Nanobody replacements at the surface of a secreted protein

The target is a secreted protein, possibly one domain of it: MRMRRSLAAGLGAVTLLLALPASPASAADGEFRYRYVGTGGINLNGRLTDPESGVCIDIPETEGNNFPALAPQNLTDSAATVFLEAHCDGDVFFVMPPGRRLGDRLRFRSVVFS

The starting nanobody, numbered sequentially along its chain: QVKLQQSGGGLVQPGGSLRLSCAASESLSNFLLAGWYRQAPGNQRELVATISRKGDRYYADSVKGRFTISRDNAKNTVYLQMNNLEPGDTAVYYCNLIRRTGSKQISIYWGQGTQVTVSS

Computed backbone of the complex, before any changes:
């Protein structure tokens, strides 16, 4: 895994880019899996493959008036912080280390990998 | 603008203890999550511990019972107390802080790393 240097290169507090100017944003390696509610109320499987680190990712199947996703599984090499609200908003969130699986009671609409 | 100053690492014998510090340049209440990570040569960076603004703590299985994460809001400092250290704990340790910086915006701030070496 590449180590990302984010602080000492003069990055400001308002940027999501924590990498140095010459380094691209790193990505989590692996899959982040979840279930979402599809048409007819049926739970379906979703996933993010090699998701970008350090940015808020809205779960696409939860956009608009759709229900939140549930049952996340962090099969990446990075920590995942899942948020109930979209846009990594609000104070309801849970940190999932690599390999962590959570049940149907955890509901979320967004995630950030670190 | 947000700066994290790490300190407290070094060389220690097995069974020893160290306390790592991560001092933030602004109030810890501005951050929703603080964490400690470590990376040994040739290995992936791994999560060691986190503490949320509300005080909820997580520990990796490999350090549970030996390491304690804490915060001191008056000093704007996050700590990692490491007890009963083993050679497998040898790594560069990084702290981070996570906050919202706007609608749909997350910022993650990392310290520059502190070497911990456990060797007889």
């Amino acid at each position: 895994m590449r180590m990302r240097r984010s602080l000492a290169a003069g990055l400001g507090a308002v940027t999501l880019l924590l990498a140095l100017p010459a380094s691209p944003a790193s990505a989590a390696d692996g899959e982040f899996r979840y279930r979402y509610v599809g048409t007819g109320g049926i739970n379906l499987n979703g996933r993010l493959t090699d998701p970008e680190s350090g940015v808020c990712i809205d779960i696409p199947e939860t956009e608009g008036n759709n229900f939140p996703a549930l049952a996340p599984q962090n099969l990446t090499d990075s920590a995942a912080t899942v948020f109930l609200e979209a846009h990594c908003d609000g104070d309801v969130f849970f940190v999932m280390p690599p390999g962590r699986r959570l049940g149907d009671r955890l509901r979320f609409r967004s995630v950030v990998f670190s | 603008q947000v700066k994290l100053q790490q300190s407290g690492g070094g060389l220690v014998q097995p069974g020893g203890s160290l306390r790592l510090s991560c001092a933030a340049s602004e109030s810890l209440s501005n951050f929703l999550l603080a964490g400690w990570y470590r990376q040994a040569p040739g290995n992936q960076r791994e999560l060691v511990a986190t503490i949320s603004r509300k005080g909820d703590r997580y520990y990796a299985d490999s350090v549970k019972g030996r390491f304690t994460i804490s915060r001191d809001n008056a000093k704007n400092t996050v700590y990692l107390q490491m007890n009963n250290l083993e050679p497998g704990d040898t790594a560069v340790y990084y702290c981070n802080l996570i906050r919202r910086t706007g609608s749909k915006q997350i910022s993650i701030y990392w310290g520059q790393g502190t070497q911990v070496t456990v060797s007889s």

All structures and outcomes here are computed predictions, and none has been confirmed by experiment.

Design 1. Problem: What does Leu32Ile do in the binder's CDR1? Solution: It is predicted to impair binding. Leu32 rests against target Phe83 and Phe93, while the variant has no reliable docked position. Branching nearer the backbone may fit less well in this setting, and the starting design remains the parent sequence.

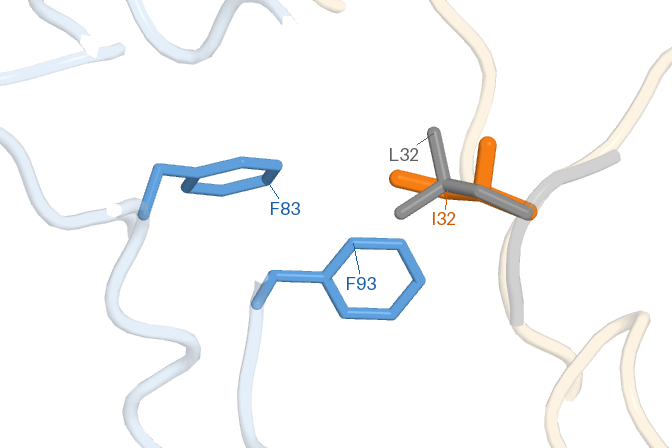
Leu32Ile beside target Phe83 and Phe93, with the old side chain gray, the new one orange and target residues blue. Here and below, any dashes link polar atoms that lie close in one sampled model; the text follows the consensus of the predictions, so the two can differ.

Design 2. Problem: How does Leu33Val/Ile106Val, in CDR1 and CDR3, fare? Solution: The pair is predicted to be deleterious. In the parent sequence, Leu33 touches target Val95, and Ile106 meets target Cys88 and Val112. With both shortened, the placement becomes uncertain, and neither replacement can be blamed individually.

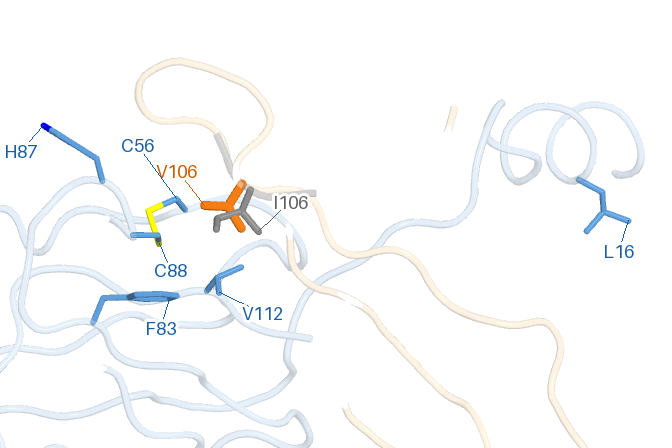
Ile106Val among target residues including Phe83, Cys88 and Val112.

Design 3. Problem: What follows from Leu32Val/Tyr58Met, in CDR1 and CDR2? Solution: Together they are predicted to destabilize the complex. Leu32 normally meets the target's two phenylalanines, and Tyr58 lies against target Pro97. No dependable arrangement emerges, perhaps because a shorter chain and a ringless one cover these nonpolar surfaces less well.

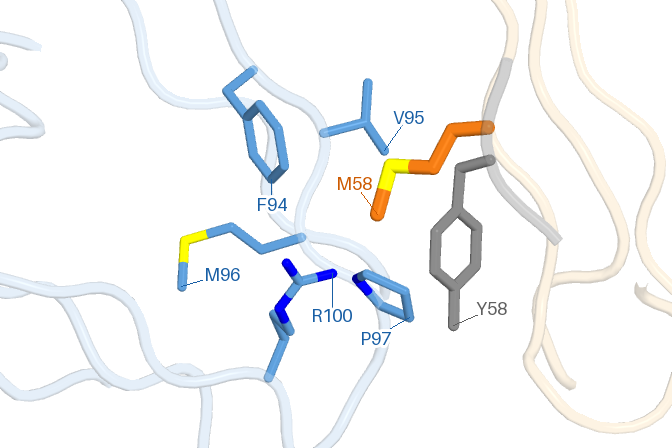
Tyr58Met near target Val95, Pro97 and Arg100.

Design 4. Problem: What is the effect of Ile108Tyr in CDR3? Solution: It is predicted to be severely damaging. Ile108 sits against target Gly54 and Ser114, and the tyrosine variant cannot be placed with confidence. The ring may be too bulky for this site.

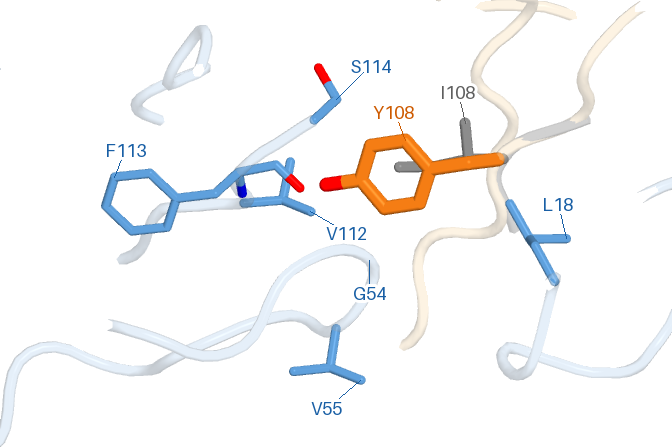
Ile108Tyr, laid onto the earlier design's pose, near target Gly54, Phe113 and Ser114.

Design 5. Problem: What happens with Arg53Ala/Lys104Ser, in CDR2 and CDR3? Solution: The pair is predicted to improve binding greatly and becomes the parent sequence. Ala53 gives up arginine's salt bridge to target Asp91, while Ser104 still touches target His87. The binder shifts, and its Arg100 loses a salt bridge to target Asp89. Framework Tyr37 now meets target Ser78 and hydrogen-bonds to the backbones of Ala79 and Ser114, replacing its earlier Ser114 bond. The smaller side chains may allow better seating, though their separate contributions are unknown.

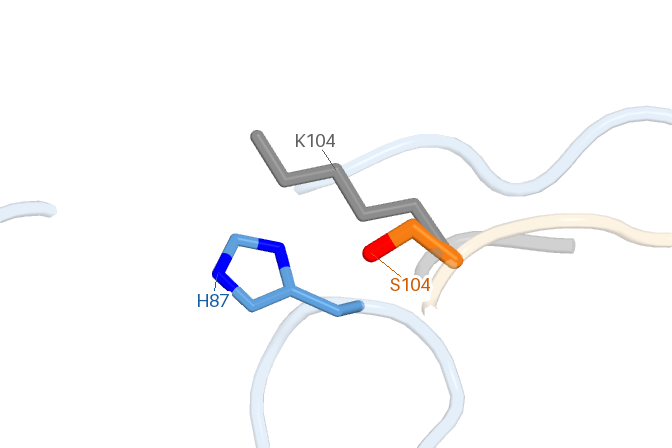
Lys104Ser beside target His87.

Design 6. Problem: How does the complex respond to Ser107Lys in CDR3? Solution: It is predicted to be strongly destabilized. Ser107 only grazes target Gly54, and lysine finds no lasting partner. Binder Tyr58 gains target Pro98, but Tyr37 loses target Ser78 and Ala79, and binder Arg45 loses its salt bridge to target Asp77. The long, charged chain seems to unsettle the framework contacts from a distance.

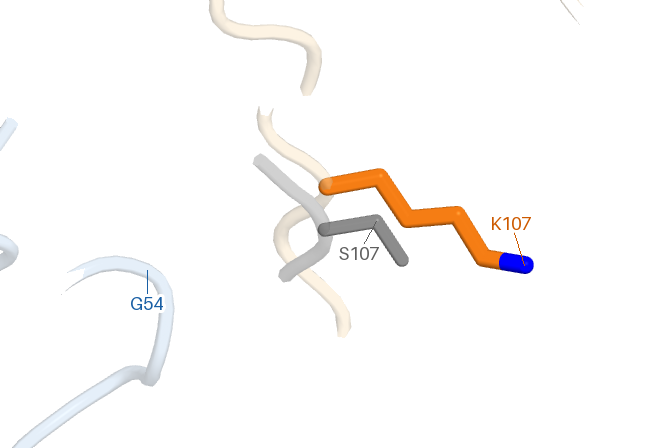
Ser107Lys beside target Gly54.

Design 7. Problem: What comes of Lys54Pro/Ser107Ala, in CDR2 and CDR3? Solution: The combination is predicted to be highly deleterious. Binder Lys54 lies against target Phe93 and hydrogen-bonds to the backbones of Asp91 and Phe93. Proline cannot donate such bonds, and alanine removes the hydroxyl at 107, but without a trustworthy docked structure the cause stays open.

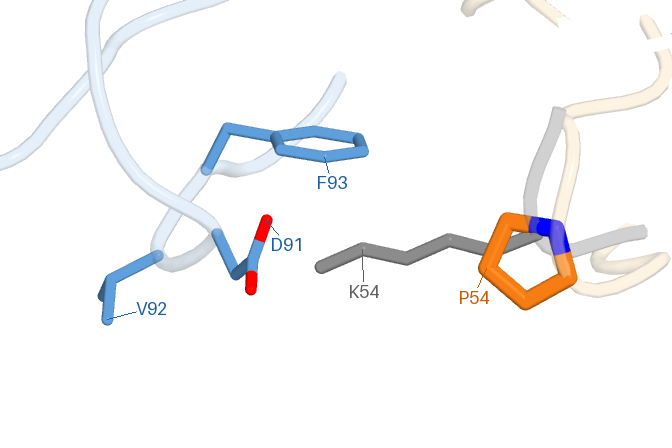
Lys54Pro near target Asp91, Val92 and Phe93.

Design 8. Problem: What does Lys54Phe do on its own? Solution: Binding is predicted to be greatly impaired. The ring keeps contact with target Phe93 but loses both backbone hydrogen bonds. The binder moves, breaking the links from its Tyr37 and Arg45 to target residues 77 to 79. Aromatic contact apparently cannot make up for these losses.

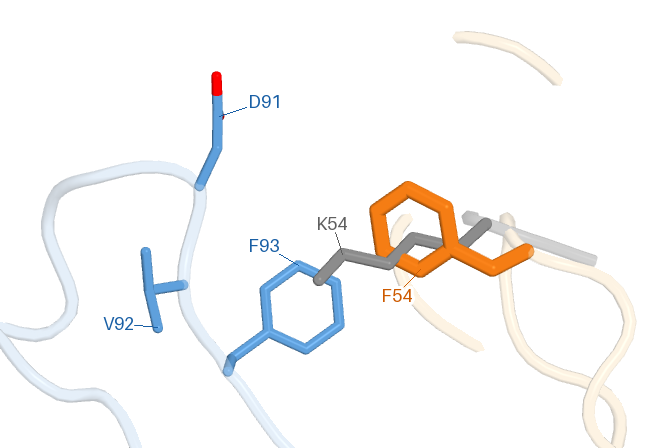
Lys54Phe near target Asp91, Val92 and Phe93.

Design 9. Problem: And how does Lys54Met compare with the parent sequence? Solution: It is predicted to be very damaging. Methionine resembles lysine without the charged tip, yet it holds neither target Asp91 nor Phe93. Binder Tyr37 also loses contacts with target Ser78, Ala79 and Ser114. Lysine's amino group may help secure this arrangement.

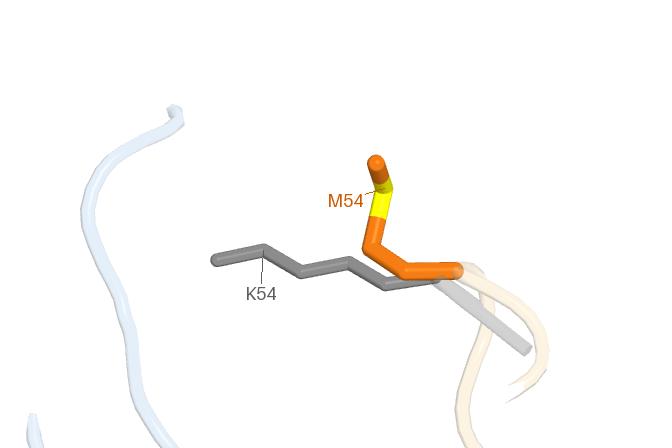
Lys54Met, with the old binder laid onto the new pose and no target residue close enough to be drawn.

Design 10. Problem: What is the result of Lys54Trp/Ser107Asn? Solution: These replacements are predicted to destabilize the complex severely. Trp54 touches target Asp91 and Phe93 without lysine's hydrogen bonds, and Asn107 makes no consistent contact. As the binder shifts, its Tyr37 gains a bond to target Ser114, but the framework's hold on target residues 77 to 79 goes. Either replacement could be responsible.

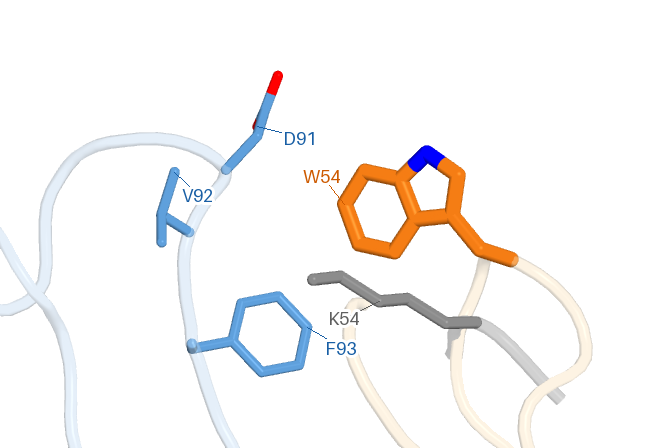
Lys54Trp near target Asp91, Val92 and Phe93.

Design 11. Problem: Where does Tyr58Leu/Ile108Thr lead? Solution: A large impairment of binding is predicted. Leu58 keeps target Pro97 and adds Val95, while the smaller, polar Thr108 keeps target Gly54 but loses Ser114. The binder repositions, its Asn96 losing a hydrogen bond to the Ser114 backbone and its Ile106 leaving Gly54. A looser hold on the end of the target chain may explain the result.

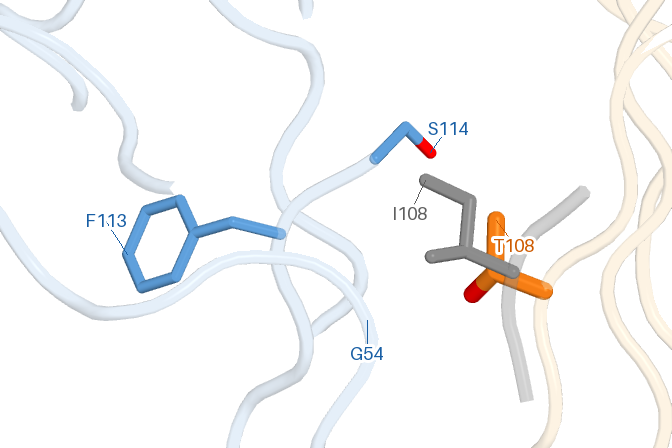
Ile108Thr near target Gly54, Phe113 and Ser114.

Design 12. Problem: What does Ile98Leu do in CDR3? Solution: It is predicted to be advantageous and joins the parent sequence. Both side chains lie against target Val112 and Ser114, so the contacts do not explain the gain. Leucine's shape may simply fit better.

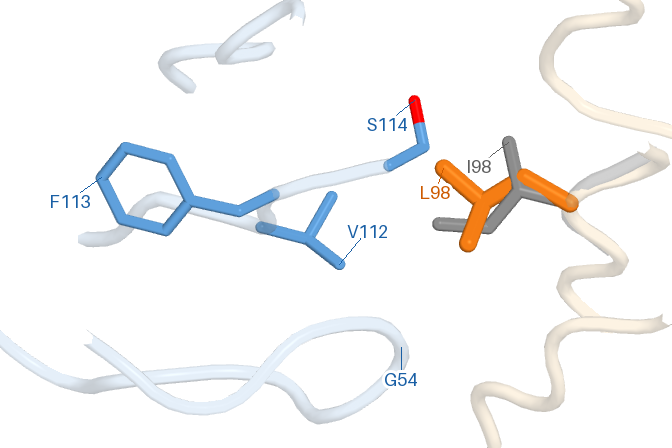
Ile98Leu near target Val112, Phe113 and Ser114.

Design 13. Problem: How does Ser104Tyr fare in CDR3? Solution: It is predicted to be neutral and is not kept. Ser104 shares a backbone hydrogen bond with target His87, whereas tyrosine leans on His87 and Asp89. Binder Lys54 also bonds to the target Phe93 backbone, a link missing from the current parent sequence. The gains and the loss seem to balance.

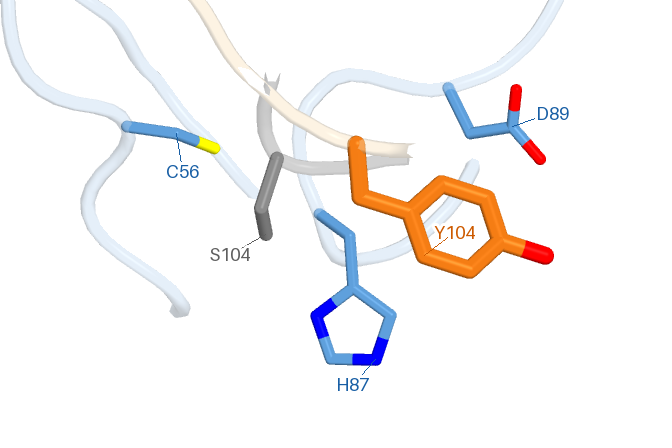
Ser104Tyr near target Cys56, His87 and Asp89.

Design 14. Problem: What happens with Lys54Asn/Tyr58Gln in CDR2? Solution: The pair is predicted to be strongly deleterious. Asn54 lets go of target Asp91 and Phe93, and Gln58 trades target Pro97 for a hydrogen bond to target Arg100. The shifted binder gains contacts with target Asp89, Phe93 and Ser114, but these apparently cannot offset losing the framework links to target residues 77 to 79.

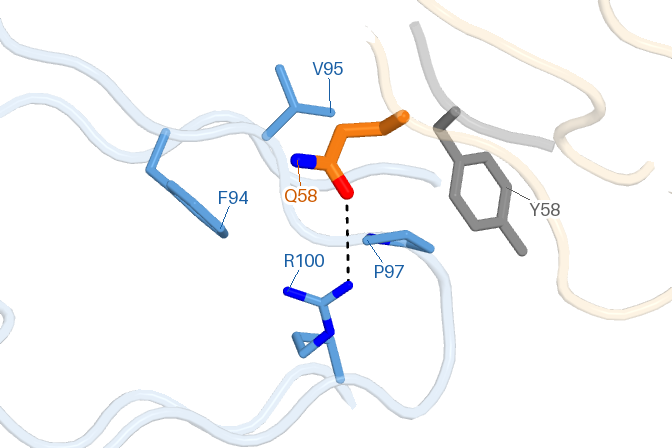
Tyr58Gln near target Val95, Pro97 and Arg100.

Design 15. Problem: What is the effect of Leu32Ile/Lys54Pro? Solution: The pair is predicted to be tolerated, with little change, and the parent sequence stays. Ile32 retains target Phe83 and Phe93. Pro54 keeps Phe93 but loses the Asp91 backbone bond, while binder Ser104 gains a hydrogen bond to target Asp89. Both replacements appeared in poorer designs earlier, so their effects seem to depend on the surrounding sequence, and lysine's bonds are not always required.

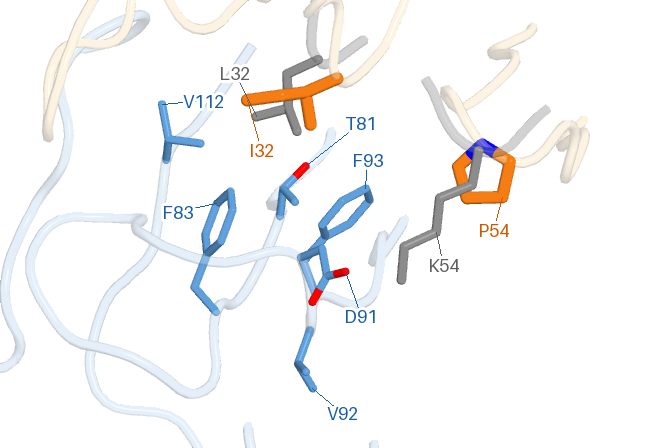
Leu32Ile/Lys54Pro near target Phe83, Asp91 and Phe93.

Design 16. Problem: How does Leu33Val/Ile108Leu affect the complex? Solution: It is predicted to stabilize it, and both replacements enter the parent sequence. Val33 preserves contact with target Val95, and Leu108 adds target Ser53 to Gly54 and Ser114. Binder Lys54 gains a bond to the target Phe93 backbone, and binder Ser104 gains one to target Asp89. Leucine's wider coverage may help, although neither replacement is tested alone.

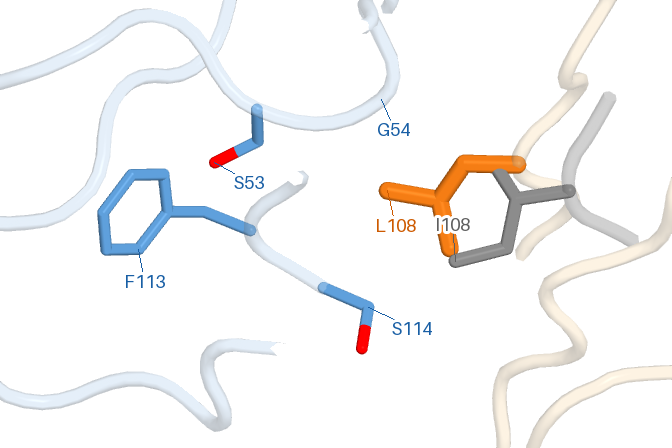
Ile108Leu near target Ser53, Gly54 and Ser114.

Design 17. Problem: What follows from Lys54Tyr/Arg100Trp, in CDR2 and CDR3? Solution: The pair is predicted to impair binding and is dropped. Tyr54 keeps the bond to the target Asp91 backbone and still touches Phe93, but no longer bonds to it. Trp100 rests on target Cys88 and Asp89, giving up arginine's bonds to the Cys88 and Gly90 backbones. Binder Ile106 gains target Phe83 and Val112, while Ser104 loses its backbone bond to target Asp89. The added packing seems a poor exchange for these hydrogen bonds.

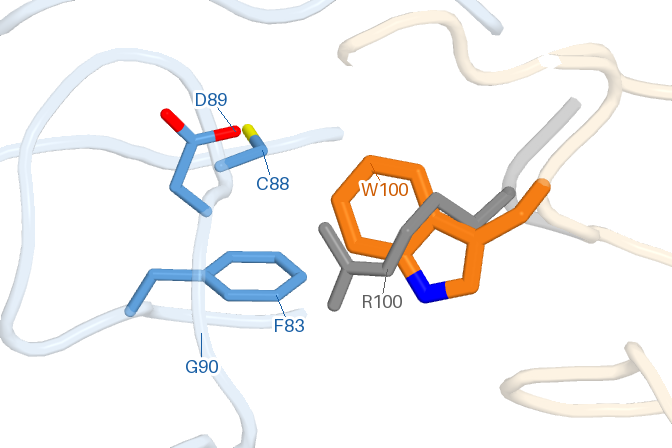
Arg100Trp near target Cys88, Asp89 and Gly90.

The best design overall is design 16, carrying Leu33Val/Arg53Ala/Ile98Leu/Lys104Ser/Ile108Leu. It has a confidently modelled interface and is predicted to bind far better than the start: QVKLQQSGGGLVQPGGSLRLSCAASESLSNFLVAGWYRQAPGNQRELVATISAKGDRYYADSVKGRFTISRDNAKNTVYLQMNNLEPGDTAVYYCNLLRRTGSSQISLYWGQGTQVTVSS

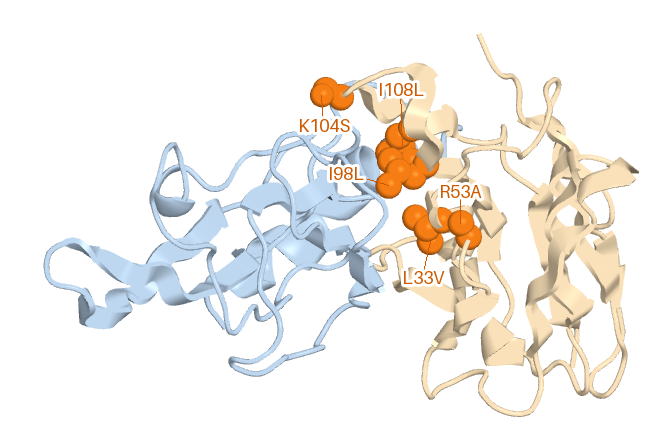
The final complex, with the target pale blue, the binder pale orange and side chains differing from the start as orange spheres.

On this target, the predictions favor medium-sized aliphatic side chains at the main packing sites. Binder Leu32 covers target Phe83 and Phe93, Val33 meets Val95, Leu98 lies on Val112 and Ser114, Ile106 touches Cys88, and Leu108 spans Ser53, Gly54 and Ser114. Binder Tyr58 supplies a ring against target Pro97.

They also favor hydrogen-bond donors facing the target backbone: binder Lys54 at Asp91 and Phe93, Arg100 at Cys88 and Gly90, and Asn96 at Ser114. Binder Tyr37 and Arg45 should keep their hold on target residues 77 to 79, which weakens in several of the poorest designs. Small residues at binder positions 53 and 104 are favored as a pair, although 104 also accepts tyrosine.

The clearest replacements to avoid, by these predictions, are Ile108Tyr, Ser107Lys, Lys54Phe and Lys54Met. Nor should every salt bridge be preserved, since the large predicted gain in design 5 comes with the loss of two.